Substitutions in a minibinder against the protein Q56419

Target (UniProt Q56419, possibly a single domain): MEGRTLEEVQEEVFKRHGVLVPKKELEDLAKALEEAGLLLTEKVEARLKEEEEKLKRERPMRLAGLSYPEGEREARAFLEAFRASYPGEGEEARVLLMPHLEPSRVPEVYGAALAALEKTPPPERIYLVGVAHRPLKEKAAALPVPFQTPFGPALPDLPALQALDALLPFELFNTPLAFREEHSLELPLFFLKGRFPEARVLPLLVARRSPELGEALKVVLRDFPGLLVLAVDLSHVGPRFGDTPLTRTLAEEARRRDLGFLERLAEGEPEAALAFLGANPTRIDGVEVVASLLPLLRERKGKVLAHRLDLEAPTLSAVGAGTLVL

Starting minibinder, 104 residues: SPIEEAKRLIEEAIRLAQEGREEEALEKLKEAIKILIENGASPEEVAEIAFRAAMELVRRGAPPELILRLVKEVARAAEEAGASPETVFKIAIEAYDRIREEVG

Predicted starting complex, target first:
Amino acid sequence: MEGRTLEEVQEEVFKRHGVLVPKKELEDLAKALEEAGLLLTEKVEARLKEEEEKLKRERPMRLAGLSYPEGEREARAFLEAFRASYPGEGEEARVLLMPHLEPSRVPEVYGAALAALEKTPPPERIYLVGVAHRPLKEKAAALPVPFQTPFGPALPDLPALQALDALLPFELFNTPLAFREEHSLELPLFFLKGRFPEARVLPLLVARRSPELGEALKVVLRDFPGLLVLAVDLSHVGPRFGDTPLTRTLAEEARRRDLGFLERLAEGEPEAALAFLGANPTRIDGVEVVASLLPLLRERKGKVLAHRLDLEAPTLSAVGAGTLVL
Amino acid sequence: SPIEEAKRLIEEAIRLAQEGREEEALEKLKEAIKILIENGASPEEVAEIAFRAAMELVRRGAPPELILRLVKEVARAAEEAGASPETVFKIAIEAYDRIREEVG
Repeated sequence: MEGRTLEEVQEEVFKRHGVLVPKKELEDLAKALEEAGLLLTEKVEARLKEEEEKLKRERPMRLAGLSYPEGEREARAFLEAFRASYPGEGEEARVLLMPHLEPSRVPEVYGAALAALEKTPPPERIYLVGVAHRPLKEKAAALPVPFQTPFGPALPDLPALQALDALLPFELFNTPLAFREEHSLELPLFFLKGRFPEARVLPLLVARRSPELGEALKVVLRDFPGLLVLAVDLSHVGPRFGDTPLTRTLAEEARRRDLGFLERLAEGEPEAALAFLGANPTRIDGVEVVASLLPLLRERKGKVLAHRLDLEAPTLSAVGAGTLVL
Repeated sequence: SPIEEAKRLIEEAIRLAQEGREEEALEKLKEAIKILIENGASPEEVAEIAFRAAMELVRRGAPPELILRLVKEVARAAEEAGASPETVFKIAIEAYDRIREEVG
């Protein structure tokens, strides 16, 4: 436990239990435990390497049967139920901001995204930009493989991904394991693939602000037009996130910050949106994505379709989710 | 002179590309680009050199991914030689655009 010598351990055992354990027996036990730990580590490493090799060919569903249905028929009914939870009309999107929070917790926010997709001509491809919840080797990454969904595989747009990689000062295809459990891509993709079954996808993750990504994407989108989707959540408040317990006042403040942020984005003022957050500090999941994609958000006006601050009563915490079209 | 050395490296890179020795061609091209950047070459001049090398690879039927890798490595060579981020990005864009216009 602490850095005690074997003699100190031996003396403590004798003092407490009246038994003198020979030093050799303590040494043998320590060696056996170390060898067992090394074997467990090697088994885990071998498993992770096998998973990494699989991810170079495809990304399987991880949340089917948990966050959405596995079967295609049930999955379509699920989509329709979510659309019905939002009674409004959508608007055409060239850029869509939508959540990646558990869908059942914010059904009308996902419904608003579906309403926007109804008004959006089927794109040839979707630039799906999520938030890396596991470390990346670089500021951003992509995984250029099919992502499985209940609606069939979402195929990668390899020419667009290769062009994007060419324009970046780092290797874009850099951290396959980070995609294994990444729900910020899988959850939005379910909705996107269900509505646009023929669209190819650029599955992208941002770990840290990358101005290079935004500039490169501006060029790639010019040559490979498509729908840009920012799959981001908003405020994270309360003890689950290291803050004080949520009160009514703090919830109201979080709503105001989320809406103020979204409204400034809707005015085509992404720098003002980020500055607004700096003056009103909060944990917003998608800040690094927005900060990376400034060239794609400037001067693009739109509309906030939905927002919810999802209250977690047992943890006195909340997470904001919104739907914005630009 | 540095300019004459860079010219020889470019000519060698083109010859290697014509022979299908793509990795060797790329290494010679990167070396030439570093010399040019260190001696004040403009982004447009570097992009033109990348474009010329890329067209030899296209003529021989090189896959698109190799062409795009050439663009990336040219920009990286300029970065390693001390080019500003703005210059590096401009090199990549100019080379990509010229190649895209010619290839489609």

The site considered here comprised two helical stretches of the target, P159 to L167 and E212 to D223, and adjoining loops. Nonpolar residues, including A163, A166, L167, P169 and V219, lay among the acidic D165, E171, E212, E215 and D223 and the basic R222. All structures and effects were computed, not measured. The starting binder, which had no reliably predicted position on the target, served as the first working design.

(1) K72F, in binder helix 4, left predicted binding as poor as before. With either lysine or phenylalanine the binder could not be placed reliably, so there were no contacts to compare, and the substitution was dropped.

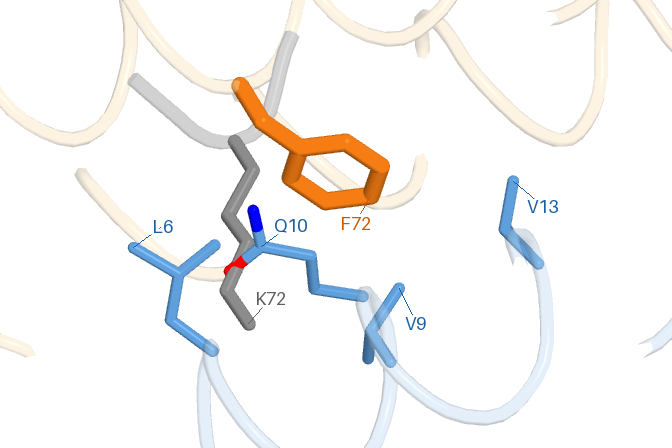
K72F with target L6, V9, Q10 and V13, the old binder overlaid on the new pose (old side chain gray, new orange, target residues blue). Each close-up shows one of several predicted models, with close polar atoms joined by dashes; the text counts only contacts that most of the models share.

(2) L68Y in helix 4, with E86R and F89W in helix 5, made no difference to predicted binding. Larger aromatic side chains and a charge reversal still gave no dependable complex, and the starting sequence remained the working design.

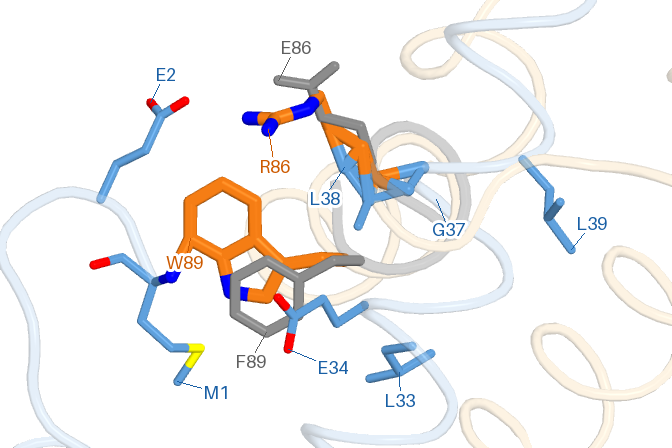
F89W and E86R with target M1, E2, L33, E34 and L38, the old binder overlaid on the new pose.

(3) F89R alone was predicted to strengthen binding greatly. The binder now took a defined position, with R89 resting against target E215. A long, positively charged side chain plausibly suited this acidic edge better than an aromatic ring, although no salt bridge was seen. This candidate became the working design.

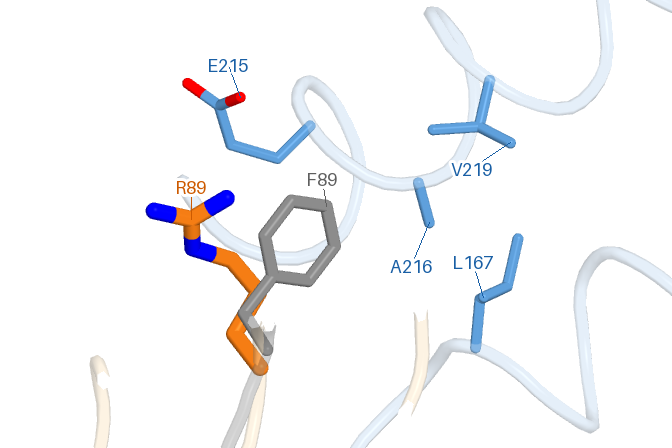
F89R with target L167, E215, A216 and V219.

(4) With R89Q and I99F, both in helix 5, predicted binding was essentially unchanged. Q89 left target E215, lay against E212 and hydrogen-bonded to the backbone of L167 and E212, while binder position 99 made no persistent contact in either form. Binder P85 and V88 gained contact with target P169, and target A163 met binder L68 in place of Y96. The rearrangement brought no net benefit and was not kept.

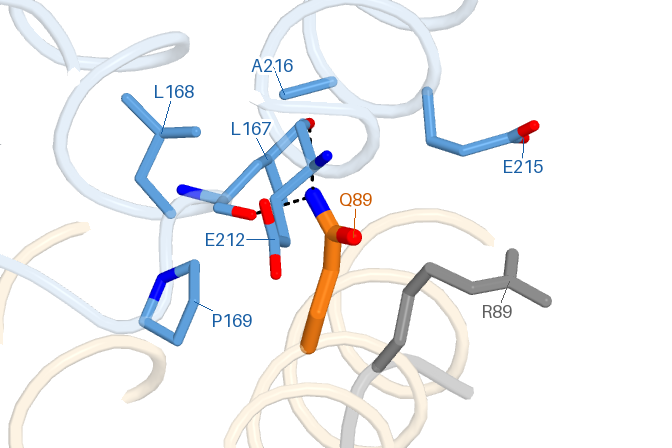
R89Q with target L167, P169, E212 and E215.

(5) R69H in helix 4 and Y96H in helix 5 were predicted to weaken binding greatly. Binder R69 had formed a salt bridge with target E171, and Y96 had covered target A163, L167 and V219 while hydrogen-bonding to D223. Histidine, shorter and mostly uncharged, may have filled either role poorly. The candidate had no reliable placement and was discarded.

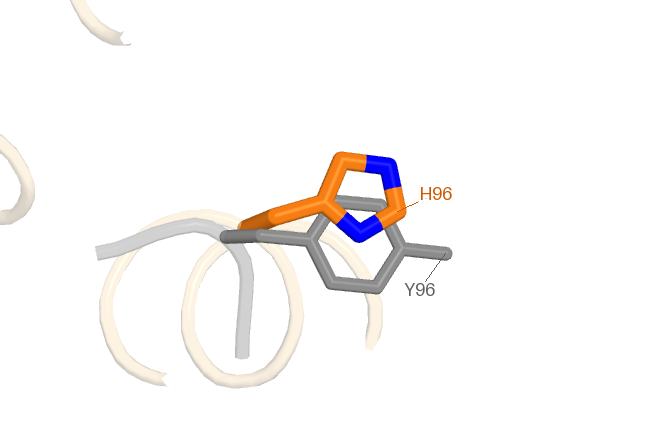
Y96H, the old binder overlaid on the new pose, with no target residue near enough to draw.

(6) The candidate carrying R89Q and I93V in helix 5 was predicted to bind far better. Q89 again exchanged contact with target E215 for hydrogen bonds to the backbone of L167 and E212, a role suited to an amide that both donates and accepts. Binder L68 again reached target A163, and P85 and V88 reached target P169. Whereas I93 had pressed on target V219, V93 only grazed L167 and V219. The contrast with candidate 4 suggested that valine helped or that I99F had offset a gain. Both substitutions were carried forward.

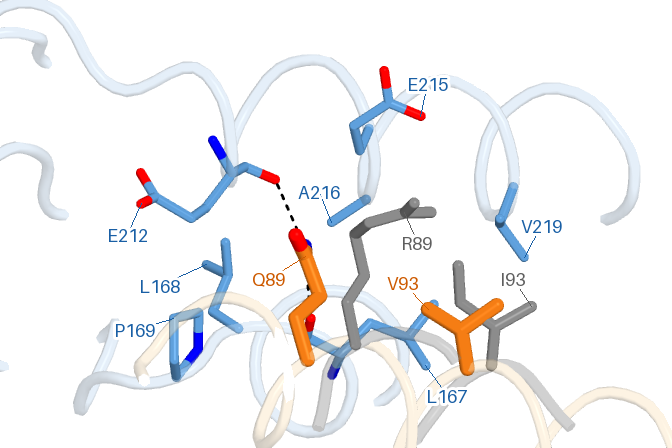
R89Q and I93V with target L167, P169, E212, E215 and V219.

(7) L57F in helix 3 and P85R in helix 5 left predicted binding about the same. Binder position 57 had no lasting contact before or after. R85 kept the contact with target P169 and added a salt bridge to target E138, but exposed ion pairs often contribute little because water competes for them. Neither substitution was retained.

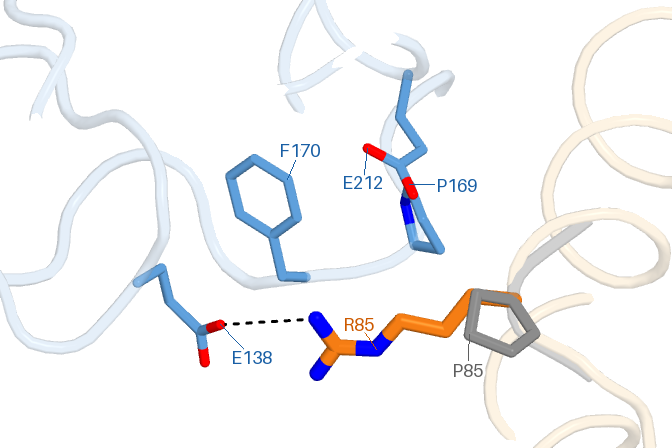
P85R with target E138, P169, F170 and E212.

(8) After Q89L and V93I in helix 5, predicted binding was sharply reduced. L89 lay against target E215, and its nonpolar side chain could not supply glutamine's hydrogen bonds. I93 returned to target V219, while binder P85 lost target P169. The missing hydrogen bonds were a likely cause, although the substitutions were not tested separately. The working design was left as it was.

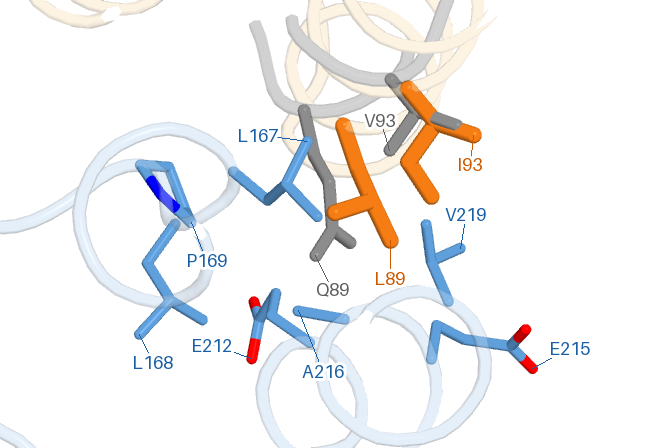
Q89L and V93I with target L167, P169, E212, E215 and V219.

(9) Pairing V93I with R100K, also in helix 5, had little effect on predicted binding. I93 made fuller contact with target L167 and V219, and K100 still touched target D223 but lacked arginine's salt bridge to it. Either both changes were tolerated or their effects cancelled. The pair was not adopted.

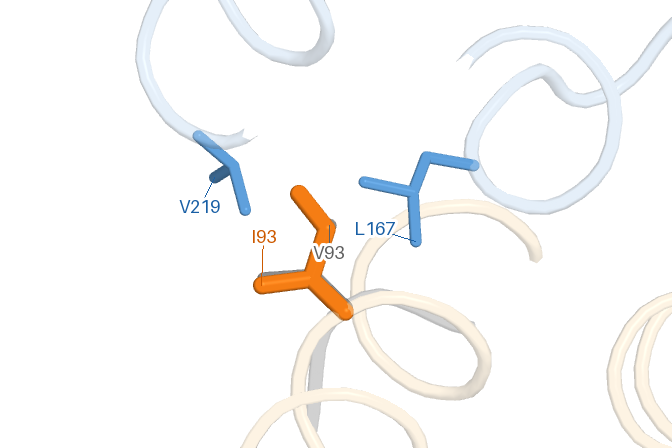
V93I with target L167 and V219.

(10) V88W and D97W, both in helix 5, were predicted to weaken binding severely. Binder V88 had sat against target P169, and D97 had formed a salt bridge with target R222. With the tryptophans, the binder's position became uncertain, perhaps through crowding at the loop, loss of the charge pair, or both. The candidate was set aside.

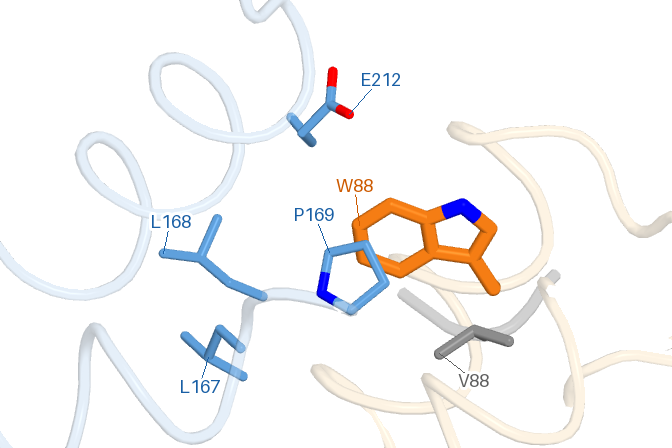
V88W with target L167, L168, P169 and E212.

(11) Combining V93I with V103R, near the end of helix 5, gave a candidate predicted to bind far worse. I93 rested on target V219 in place of valine's light contacts, and binder position 103 had no stable contact with either side chain. These contacts did not explain the loss, particularly as V93I had also appeared in candidate 9. Both valines were kept.

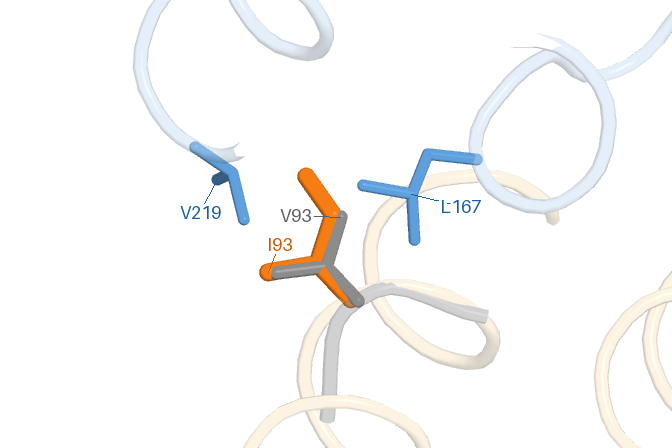
V93I with target L167 and V219.

(12) With A53L in helix 3, A75G in helix 4 and D97E in helix 5, predicted binding was greatly improved. E97 preserved the salt bridge to target R222 on a longer side chain, while binder positions 53 and 75 still made no steady contact. Along helix 4, E65 gained a backbone hydrogen bond to target Q162, and V71 replaced L68 against target A166. Longer reach at 97 or altered packing within the binder may have seated the helices better, but no single substitution could be credited. All three entered the working design.

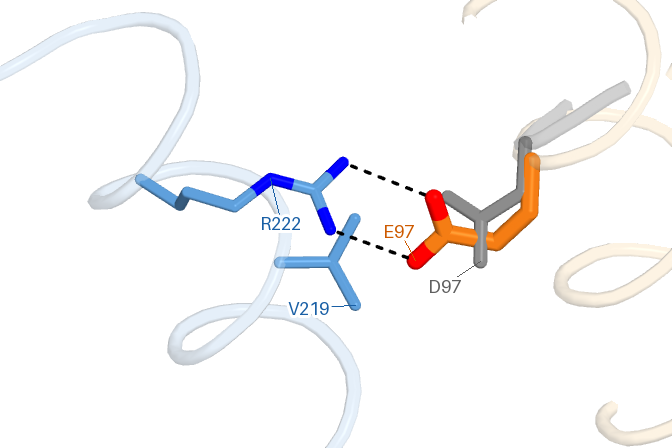
D97E with target V219 and R222.

(13) K72A in helix 4 and E97W in helix 5 strongly reduced predicted binding. Binder K72 had hydrogen-bonded to the backbone of target D165, L168 and F170, lain along D165 and A166, and formed a salt bridge with D165. E97 had paired with target R222. Removing charged anchors on both helices probably explained why no trustworthy complex remained. Neither substitution was kept.

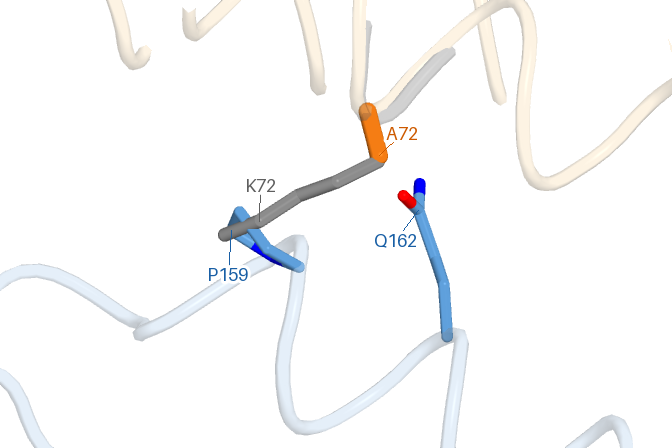
K72A with target P159 and Q162, the old binder overlaid on the new pose.

(14) E65N, in helix 4, left predicted binding practically unchanged. The hydrogen bond to target Q162 persisted, presumably because it used the binder's backbone and needed no particular side chain. The working design retained E65.

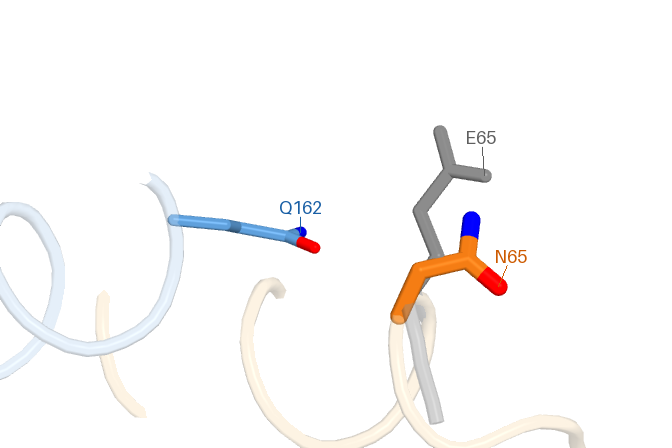
E65N with target Q162.

The best design overall was candidate 12, which differed from the start by A53L, A75G, F89Q, I93V and D97E. It had a confidently modelled interface and was predicted to bind far better than the starting binder.

Final sequence: SPIEEAKRLIEEAIRLAQEGREEEALEKLKEAIKILIENGASPEEVAEIAFRLAMELVRRGAPPELILRLVKEVGRAAEEAGASPETVQKIAVEAYERIREEVG

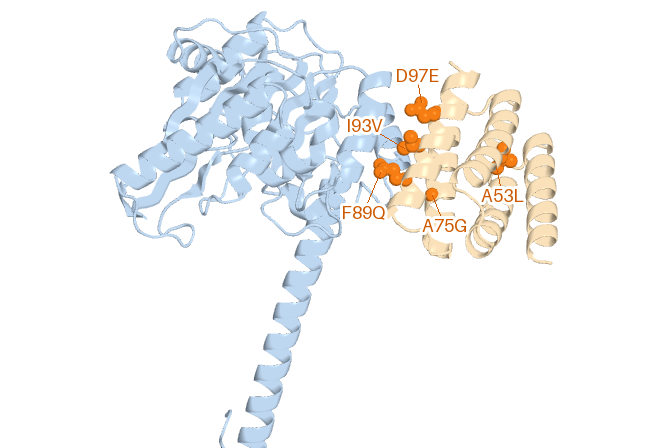
The final complex, with the target pale blue, the binder pale orange and side chains that differ from the start as orange spheres.

Overall, the predictions favored a binder whose helices 4 and 5 covered the target's nonpolar residues with small or medium side chains: L68 on target A163, V71 on A166, P85 and V88 on P169, and A92 on L167. Binder Y96 added a ring over target L167 and V219 and a hydrogen bond to D223. Around this patch, they favored lysine at binder position 72 and glutamine at 89, both hydrogen-bonding to the target backbone, and an acidic residue at 97 facing target R222. Binder R76 and R100 paired with target E171 and D223, respectively.

Binder position 65 tolerated asparagine, and 85 and 100 appeared to allow some variation, while the case for valine over isoleucine at 93 was mixed. The predictions argued against hydrophobic residues at 89, tryptophan at 88 or 97, alanine at 72 and histidine at 69 or 96, although most of these were assessed only in combination.